Side-chain changes in a minibinder against the amidase LytC

A histidine in a surface loop marks this site on the N-acetylmuramoyl-L-alanine amidase LytC, an enzyme that cleaves bacterial cell wall. Helices on either side offer a mix of acidic and nonpolar side chains. Every structure and outcome described here is computed, and none is measured.

Target sequence: MKKVILNVGHGGVKKDPGACANGFEEHAWNKDFVENYVKKECESQGVPYVIVYQDYYSKLPDKINNLANKGDVTLSFHLNAAEKMANGVEMLFWHTSKKSKELAEYMQEANIEATHLKDRKILPRVRGDRGWTLLYKTVTPCLIVESGFITNKNDMEVLEATKKELAKYYVAAVKNYWNNN

Starting binder, 73 residues: MLSEREFRRRARERSGGLGNLRAAYIRSQKAAGNRPATTFENFLDAYESGRYNGFDPDERALLDDYLRLRRQR

A model of the two together, with the target as the first chain:
Amino acid sequence: MKKVILNVGHGGVKKDPGACANGFEEHAWNKDFVENYVKKECESQGVPYVIVYQDYYSKLPDKINNLANKGDVTLSFHLNAAEKMANGVEMLFWHTSKKSKELAEYMQEANIEATHLKDRKILPRVRGDRGWTLLYKTVTPCLIVESGFITNKNDMEVLEATKKELAKYYVAAVKNYWNNN
Amino acid sequence: MLSEREFRRRARERSGGLGNLRAAYIRSQKAAGNRPATTFENFLDAYESGRYNGFDPDERALLDDYLRLRRQR
């Protein structure tokens, strides 16, 4: 049975909060989102899942790969950060992975349909880009999911109000990916 | 009548702007002591019904344009 591997970005042994802005911490926000919203939607929609936390970032791909079976996919949940006017959703994938690109297309559409945040597109990543090792080393199709900008008050206002619908649409997007692959 | 694929393509061109207006609506509802509607449909209904009228002419033009697009779906 195919499953989705749900990684909460940051955290781990060093208690990395990720980006912090507008009264939110990236790790804490995504932990709540995954544990209380995405998990519930996986259960409701009949989607097998496992939640994975990093110990150290450098070891995260190995931890994920030890749990991975053929047909599984991996989603690493993040919130983007930049100057306060930057906004919108993007999905990061390894540049040569056709399966990850397809998964990113479904996930990007899901966010936009739930939130109507700005469409920053799906973004291929190469060696040397921030976050590249997770995308490169993970053996499943794998995304870094940038659901919106923690540094943008409008993005966070919408994300907070729509967490349930966003989780519902994200899980449906994984199912749609599997139905076409 | 627009296909679902073409509707989604055109709707995505309007994304971001709609998100910003939705954020403004949510903030206004919180300031009034109301629980903000969590669905996009409830937001659009509040606008169409006149229950929320806090947008300026350019903002209204964006929403009216999007609603015209939806009617072609």
């Amino acid at each position: 049975m195919k499953k989705v591997i749900l990684n909460v970005g940051h955290g781990g042994v060093k208690k990395d909060p990720g980006a912090c802005a507008n009264g939110f911490e990236e790790h804490a926000w995504n932990k709540d989102f995954v544990e209380n919203y995405v998990k519930k939607e996986c259960e409701s929609q009949g989607v097998p899942y496992v939640i994975v936390y990093q110990d150290y970032y450098s070891k995260l791909p190995d931890k994920i790969n030890n749990l991975a079976n053929k047909g599984d996919v991996t989603l690493s949940f993040h919130l983007n950060a930049a100057e306060k006017m930057a906004n919108g959703v993007e999905m990061l994938f390894w540049h040569t992975s056709k399966k990850s690109k397809e998964l990113a297309e479904y996930m990007q559409e899901a966010n936009i349909e739930a939130t109507h945040l700005k469409d920053r597109k799906i973004l291929p990543r190469v060696r040397g880009d921030r976050g590249w090792t997770l995308l490169y080393k993970t053996v499943t199709p794998c995304l870094i999911v940038e659901s919106g900008f923690i540094t943008n008050k409008n993005d966070m206002e919408v994300l907070e109000a729509t967490k349930k619908e966003l989780a519902k649409y994200y899980v449906a997007a994984v199912k749609n990916y599997w139905n076409n692959n | 009548m627009l296909s679902e694929r073409e509707f989604r393509r055109r709707a995505r061109e309007r994304s971001g702007g709609l998100g910003n207006l939705r954020a403004a609506y949510i903030r206004s509802q919180k300031a009034a002591g109301n629980r903000p509607a969590t669905t996009f449909e409830n937001f659009l209904d509040a606008y169409e019904s006149g229950r929320y009228n806090g947008f300026d002419p350019d903002e209204r033009a964006l929403l009216d344009d999007y609603l015209r697009l939806r009617r072609q779906r």

The binder lays its first helix across the site. Binder S15, L18 and G19 meet the target loop at H116 and L117, joined by F40 from the second helix. To one side, binder R8 and R12 pair with target E109 and D119. To the other, binder residues from N20 to K30 address target N154, E157, V158 and A161. All changes are made in the binder, and each variant is compared with the working design, the best one up to that point.

With R8->K, R12->K, R22->T and F40->H, predicted affinity falls sharply. The variant cannot be placed reliably on the target, so its contacts are unknown. The changes affect the salt bridges to target E109 and D119, the hydrogen bonds from R22 to the backbone of target A114 and T115, and the contact of F40 with target H116. Lysine keeps arginine's charge with less reach, but no single change can be blamed.

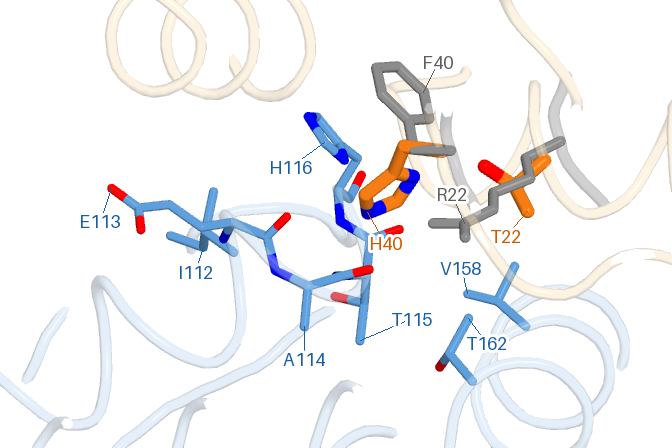
R22->T and F40->H are overlaid on the earlier pose near target A114, T115, H116 and V158, with old side chains gray, new ones orange and target residues blue. Each close-up shows one of several predicted models, with close polar atoms joined by dashes; the text follows the consensus of the predictions, so the two can differ.

S15->E makes the modelled interaction much weaker. The serine sits against target H116 and hydrogen-bonds to the backbone of L117, whereas the glutamate variant finds no dependable placement. A longer, charged side chain probably cannot make that close bond, and it may be repelled by target D119.

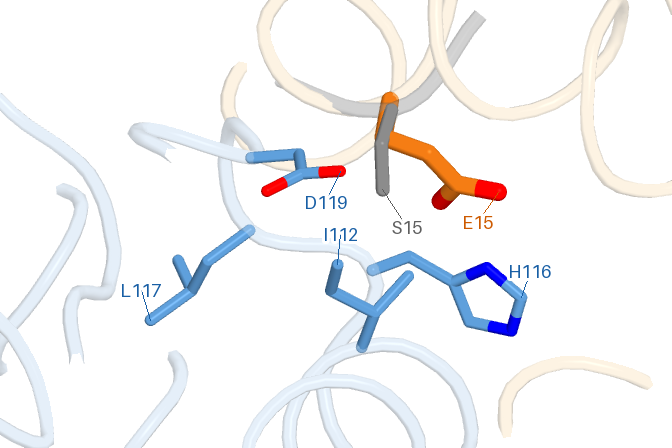
S15->E is shown with target I112, H116, L117 and D119.

G16->E also ranks far lower. The glycine only grazes target H116, L117 and K118, yet replacing it leaves the binding mode uncertain. Its likely value is the room it leaves for the target loop.

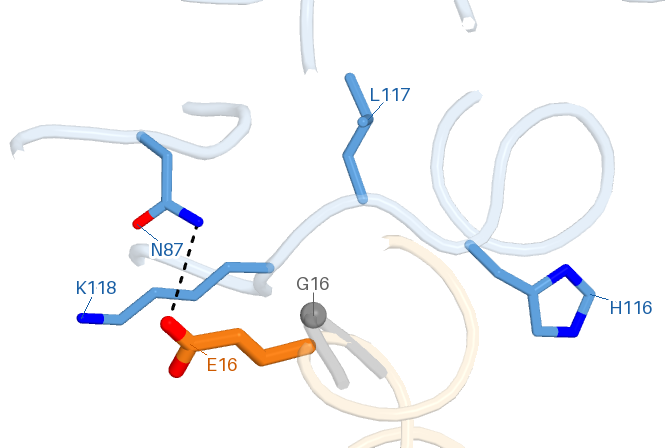
G16->E is shown beside target N87, H116, L117 and K118.

When N20->D, S28->A, P57->A and E59->Q are made together, the modelled interface improves. Only position 20 contacts the target consistently, and aspartate hydrogen-bonds to target N154 just as asparagine does. A charged acceptor could strengthen that bond, and the alanines could favor the first and third helices, but the contacts do not identify the cause. This variant becomes the working design.

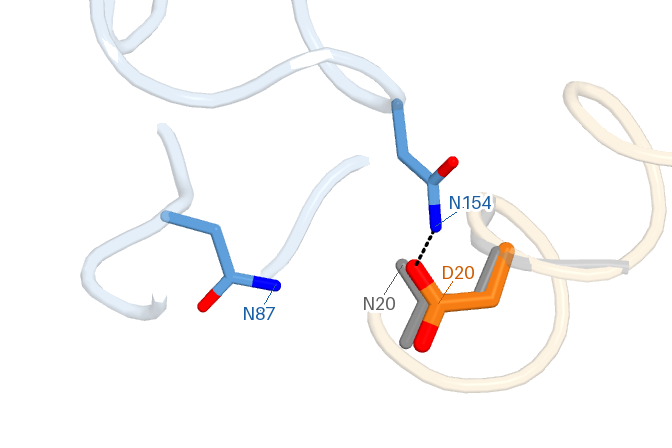
N20->D is shown with target N87 and N154.

I26->K is predicted to be very harmful. In the working design, isoleucine rests against target E157, V158 and A161, and with lysine no convincing complex forms. Although E157 offers an opposite charge, the patch appears to need nonpolar cover for its valine and alanine.

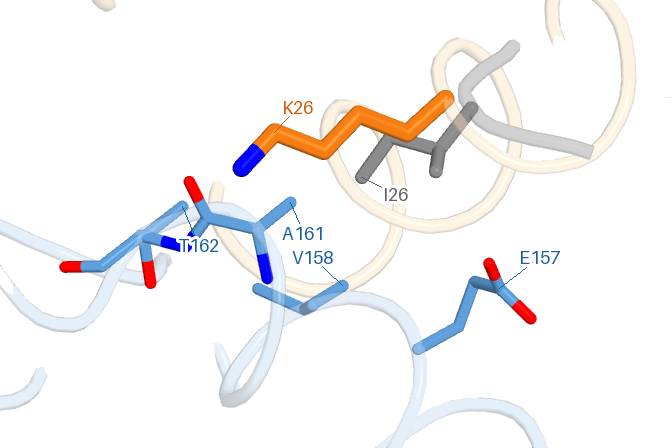
I26->K is overlaid on the earlier pose with target E157, V158, A161 and T162.

The combination of D20->W, R22->I, K30->R and F40->M lowers predicted affinity steeply. The original residues hydrogen-bond to target N154 and the A114 and T115 backbone, form a salt bridge with E157, and lean on H116. The variant has no reliable pose. Bulky tryptophan in place of a small polar residue is one plausible cause, but the effects cannot be separated.

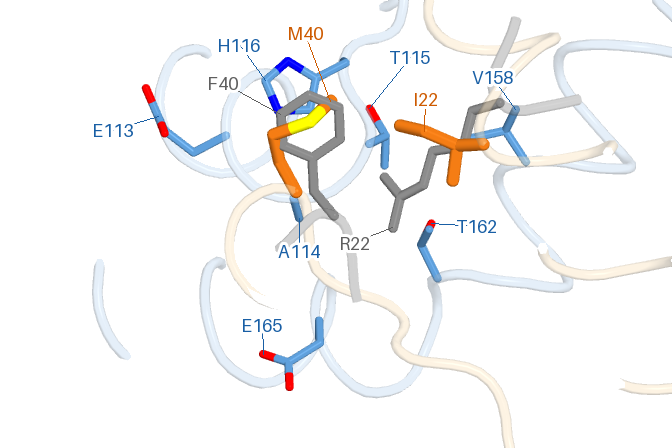
R22->I and F40->M are shown near target A114, T115, H116, V158 and T162.

With R8->A, G19->N, I26->Y and Y66->E, the modelled interface deteriorates severely. Beforehand, R8 lies against target E109, I26 covers the patch around V158, and Y66 brushes H116, while the backbone of G19 hydrogen-bonds to that of H116. No trustworthy arrangement remains. Added bulk at 19 or 26 could hold the helix off the surface, though neither is tested alone here.

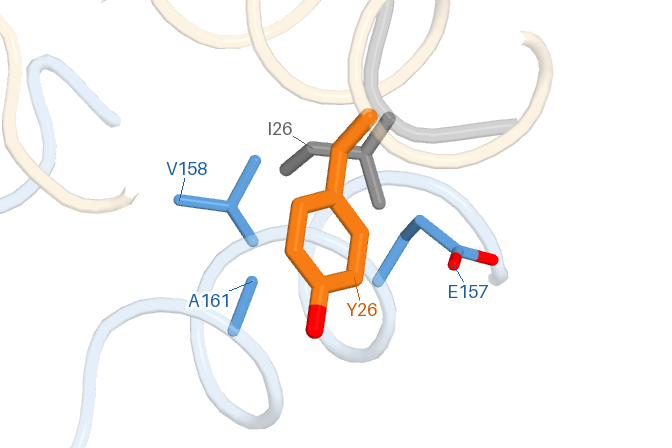
I26->Y is overlaid on the earlier pose with target E157, V158 and A161.

T39->S leaves the ranking essentially unchanged. Both side chains make only glancing contact with target E165 from a binder loop, so the methyl group of threonine seems to contribute little. The working design keeps T39.

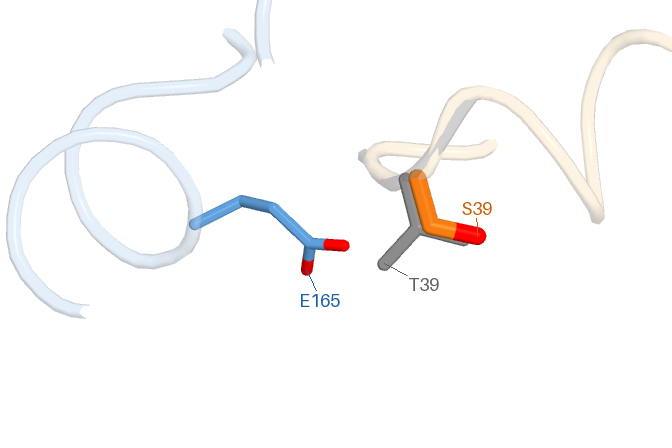
T39->S is shown beside target E165.

R5->A strengthens the modelled interaction. Neither residue has a lasting contact with the target, so the contacts offer no explanation. Alanine may steady the first helix or ease repulsion among its many arginines. The change is carried forward.

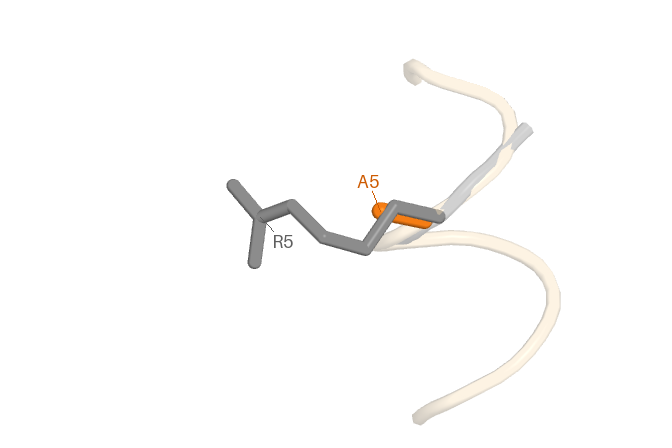
R5->A is shown with no target residue close enough to be drawn.

After R12->G, predicted affinity falls a long way. In the working design, this arginine forms salt bridges with target E109 and D119 and lies along I112, and without it the binder has no well-defined position. Glycine removes both the charge and the nonpolar stem, and it may loosen the helix too.

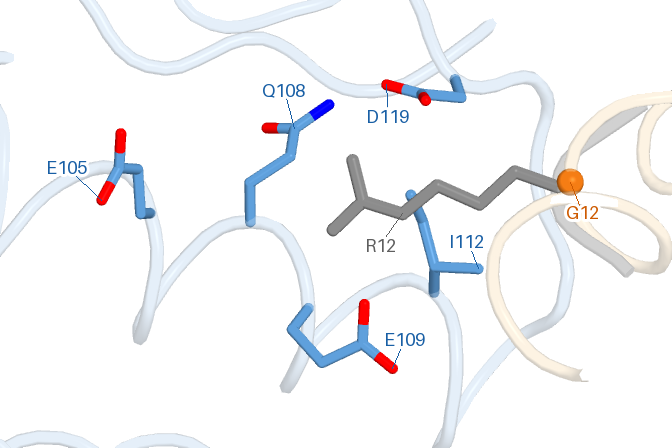
R12->G is overlaid on the earlier pose near target E109, I112 and D119.

R8->Q makes the modelled interaction far weaker. Arginine forms a salt bridge with target E109, and the glutamine variant fails to dock convincingly. Because the change stands alone, it suggests that a shorter, neutral polar side chain is not enough on this acidic helix.

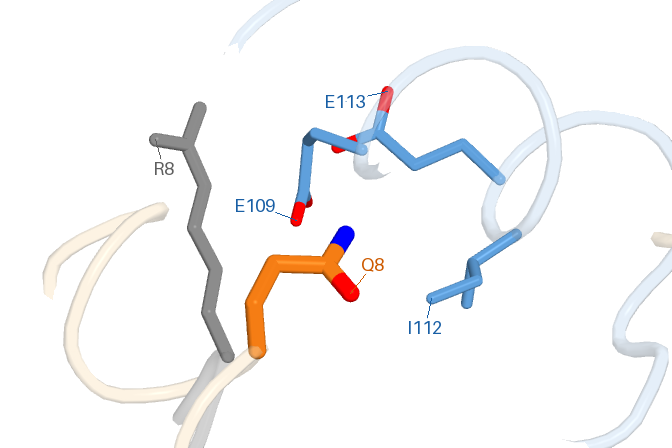
R8->Q is overlaid on the earlier pose with target E109, I112 and E113.

R22->Q is predicted to be harmless, ranking about level with the working design. Arginine hydrogen-bonds to the backbone of target A114 and T115. Glutamine keeps the bond to T115, loses the one to A114 and settles against V158. Positive charge therefore seems dispensable here, unlike at position 8. The working design retains R22.

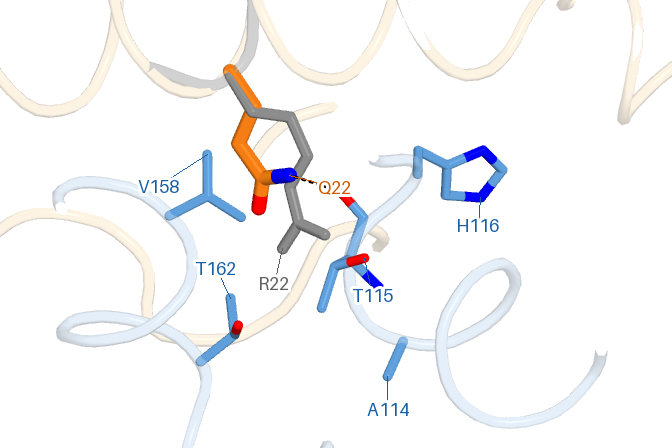
R22->Q is shown with target A114, T115, H116, V158 and T162.

A variant carrying D20->N, G54->R, D56->S and L69->M ranks lower. Position 20 still hydrogen-bonds to target N154, the other changed residues make no regular contact, and binder R22 gains a contact with target V158. These contacts do not account for the decline. It fits a preference for aspartate at 20, but the changes at loop positions 54 and 56 or in the third helix could equally be responsible.

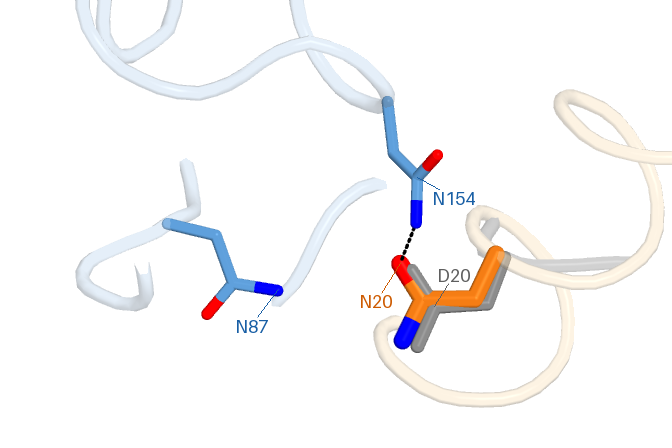
D20->N is shown with target N87 and N154.

With R22->F, predicted affinity rises. The hydrogen bonds to the backbone of target A114 and T115 disappear, and the ring lies against target V158 and T162. Covering this largely nonpolar surface, next to binder I26, appears to be worth more than those bonds. Threonine and isoleucine at 22 occur only among other changes, so they say little about the shape required. The phenylalanine enters the working design.

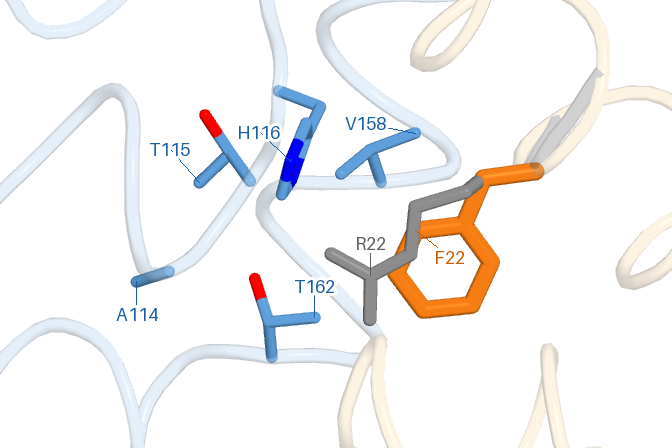
R22->F is shown with target A114, T115, H116, V158 and T162.

R8->H, G19->H, A23->Y and Y66->T together are predicted to be strongly harmful. In the working design, R8 forms salt bridges with target E109 and E113, G19 and Y66 hydrogen-bond to H116, and A23 fits against N154 and E157. The variant yields no credible pose. Losing R8 may be sufficient, given the glutamine result, and rings at the close-fitting positions 19 and 23 probably add crowding.

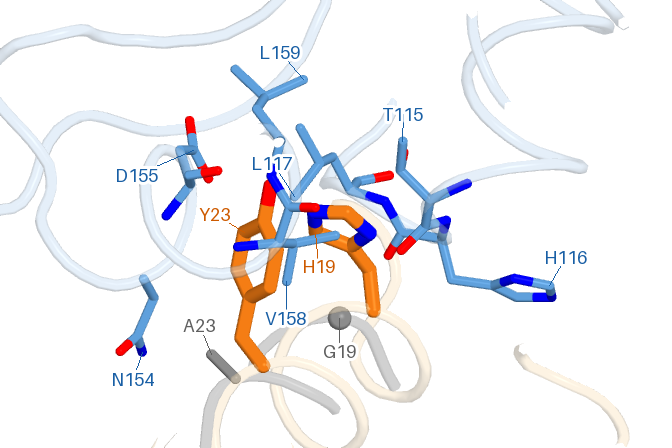
A23->Y and G19->H are overlaid on the earlier pose near target H116, L117, N154 and V158.

The best design overall carries R5->A, N20->D, R22->F, S28->A, P57->A and E59->Q. It ranks far higher than the starting binder, and its interface is predicted with confidence.

Final sequence: MLSEAEFRRRARERSGGLGDLFAAYIRAQKAAGNRPATTFENFLDAYESGRYNGFDADQRALLDDYLRLRRQR

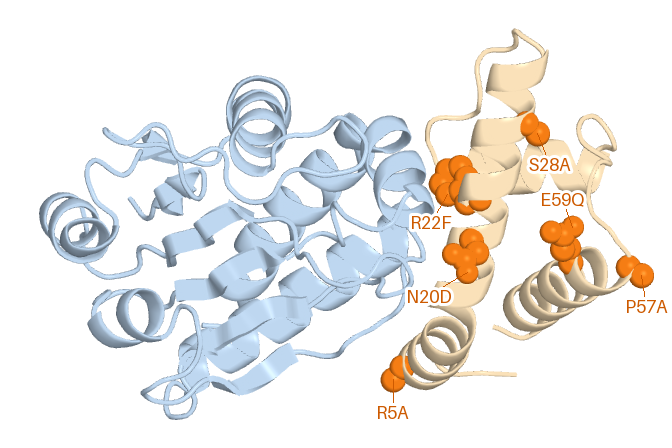
The whole final complex is shown with the target pale blue, the binder pale orange and side chains that differ from the start as orange spheres.

For this target, the predictions favor a helix with long, positive side chains at one end, small residues in the middle and nonpolar cover beyond. Binder R8 and R12 serve the acidic group of target E109, E113 and D119. Binder S15 and G16 let the helix approach the H116 loop, and G19 makes a backbone hydrogen bond there, while L18, F40 and Y66 surround the histidine. Binder F22 and I26 cover target V158, A161 and T162. At the polar edge, D20 and R27 hydrogen-bond to target N154, and R27 and K30 pair with E157, although the individual worth of these contacts is not established.

The predictions argue against removing the arginine at 8 or 12, placing glutamate at 15 or 16, and putting lysine at 26. Bulk at 19 or 23 is also suspect, on the weaker evidence of combined changes. Position 22 accepts arginine or glutamine but is predicted to do better with phenylalanine, and the gain from alanine at 5 suggests that residues outside the interface deserve attention too.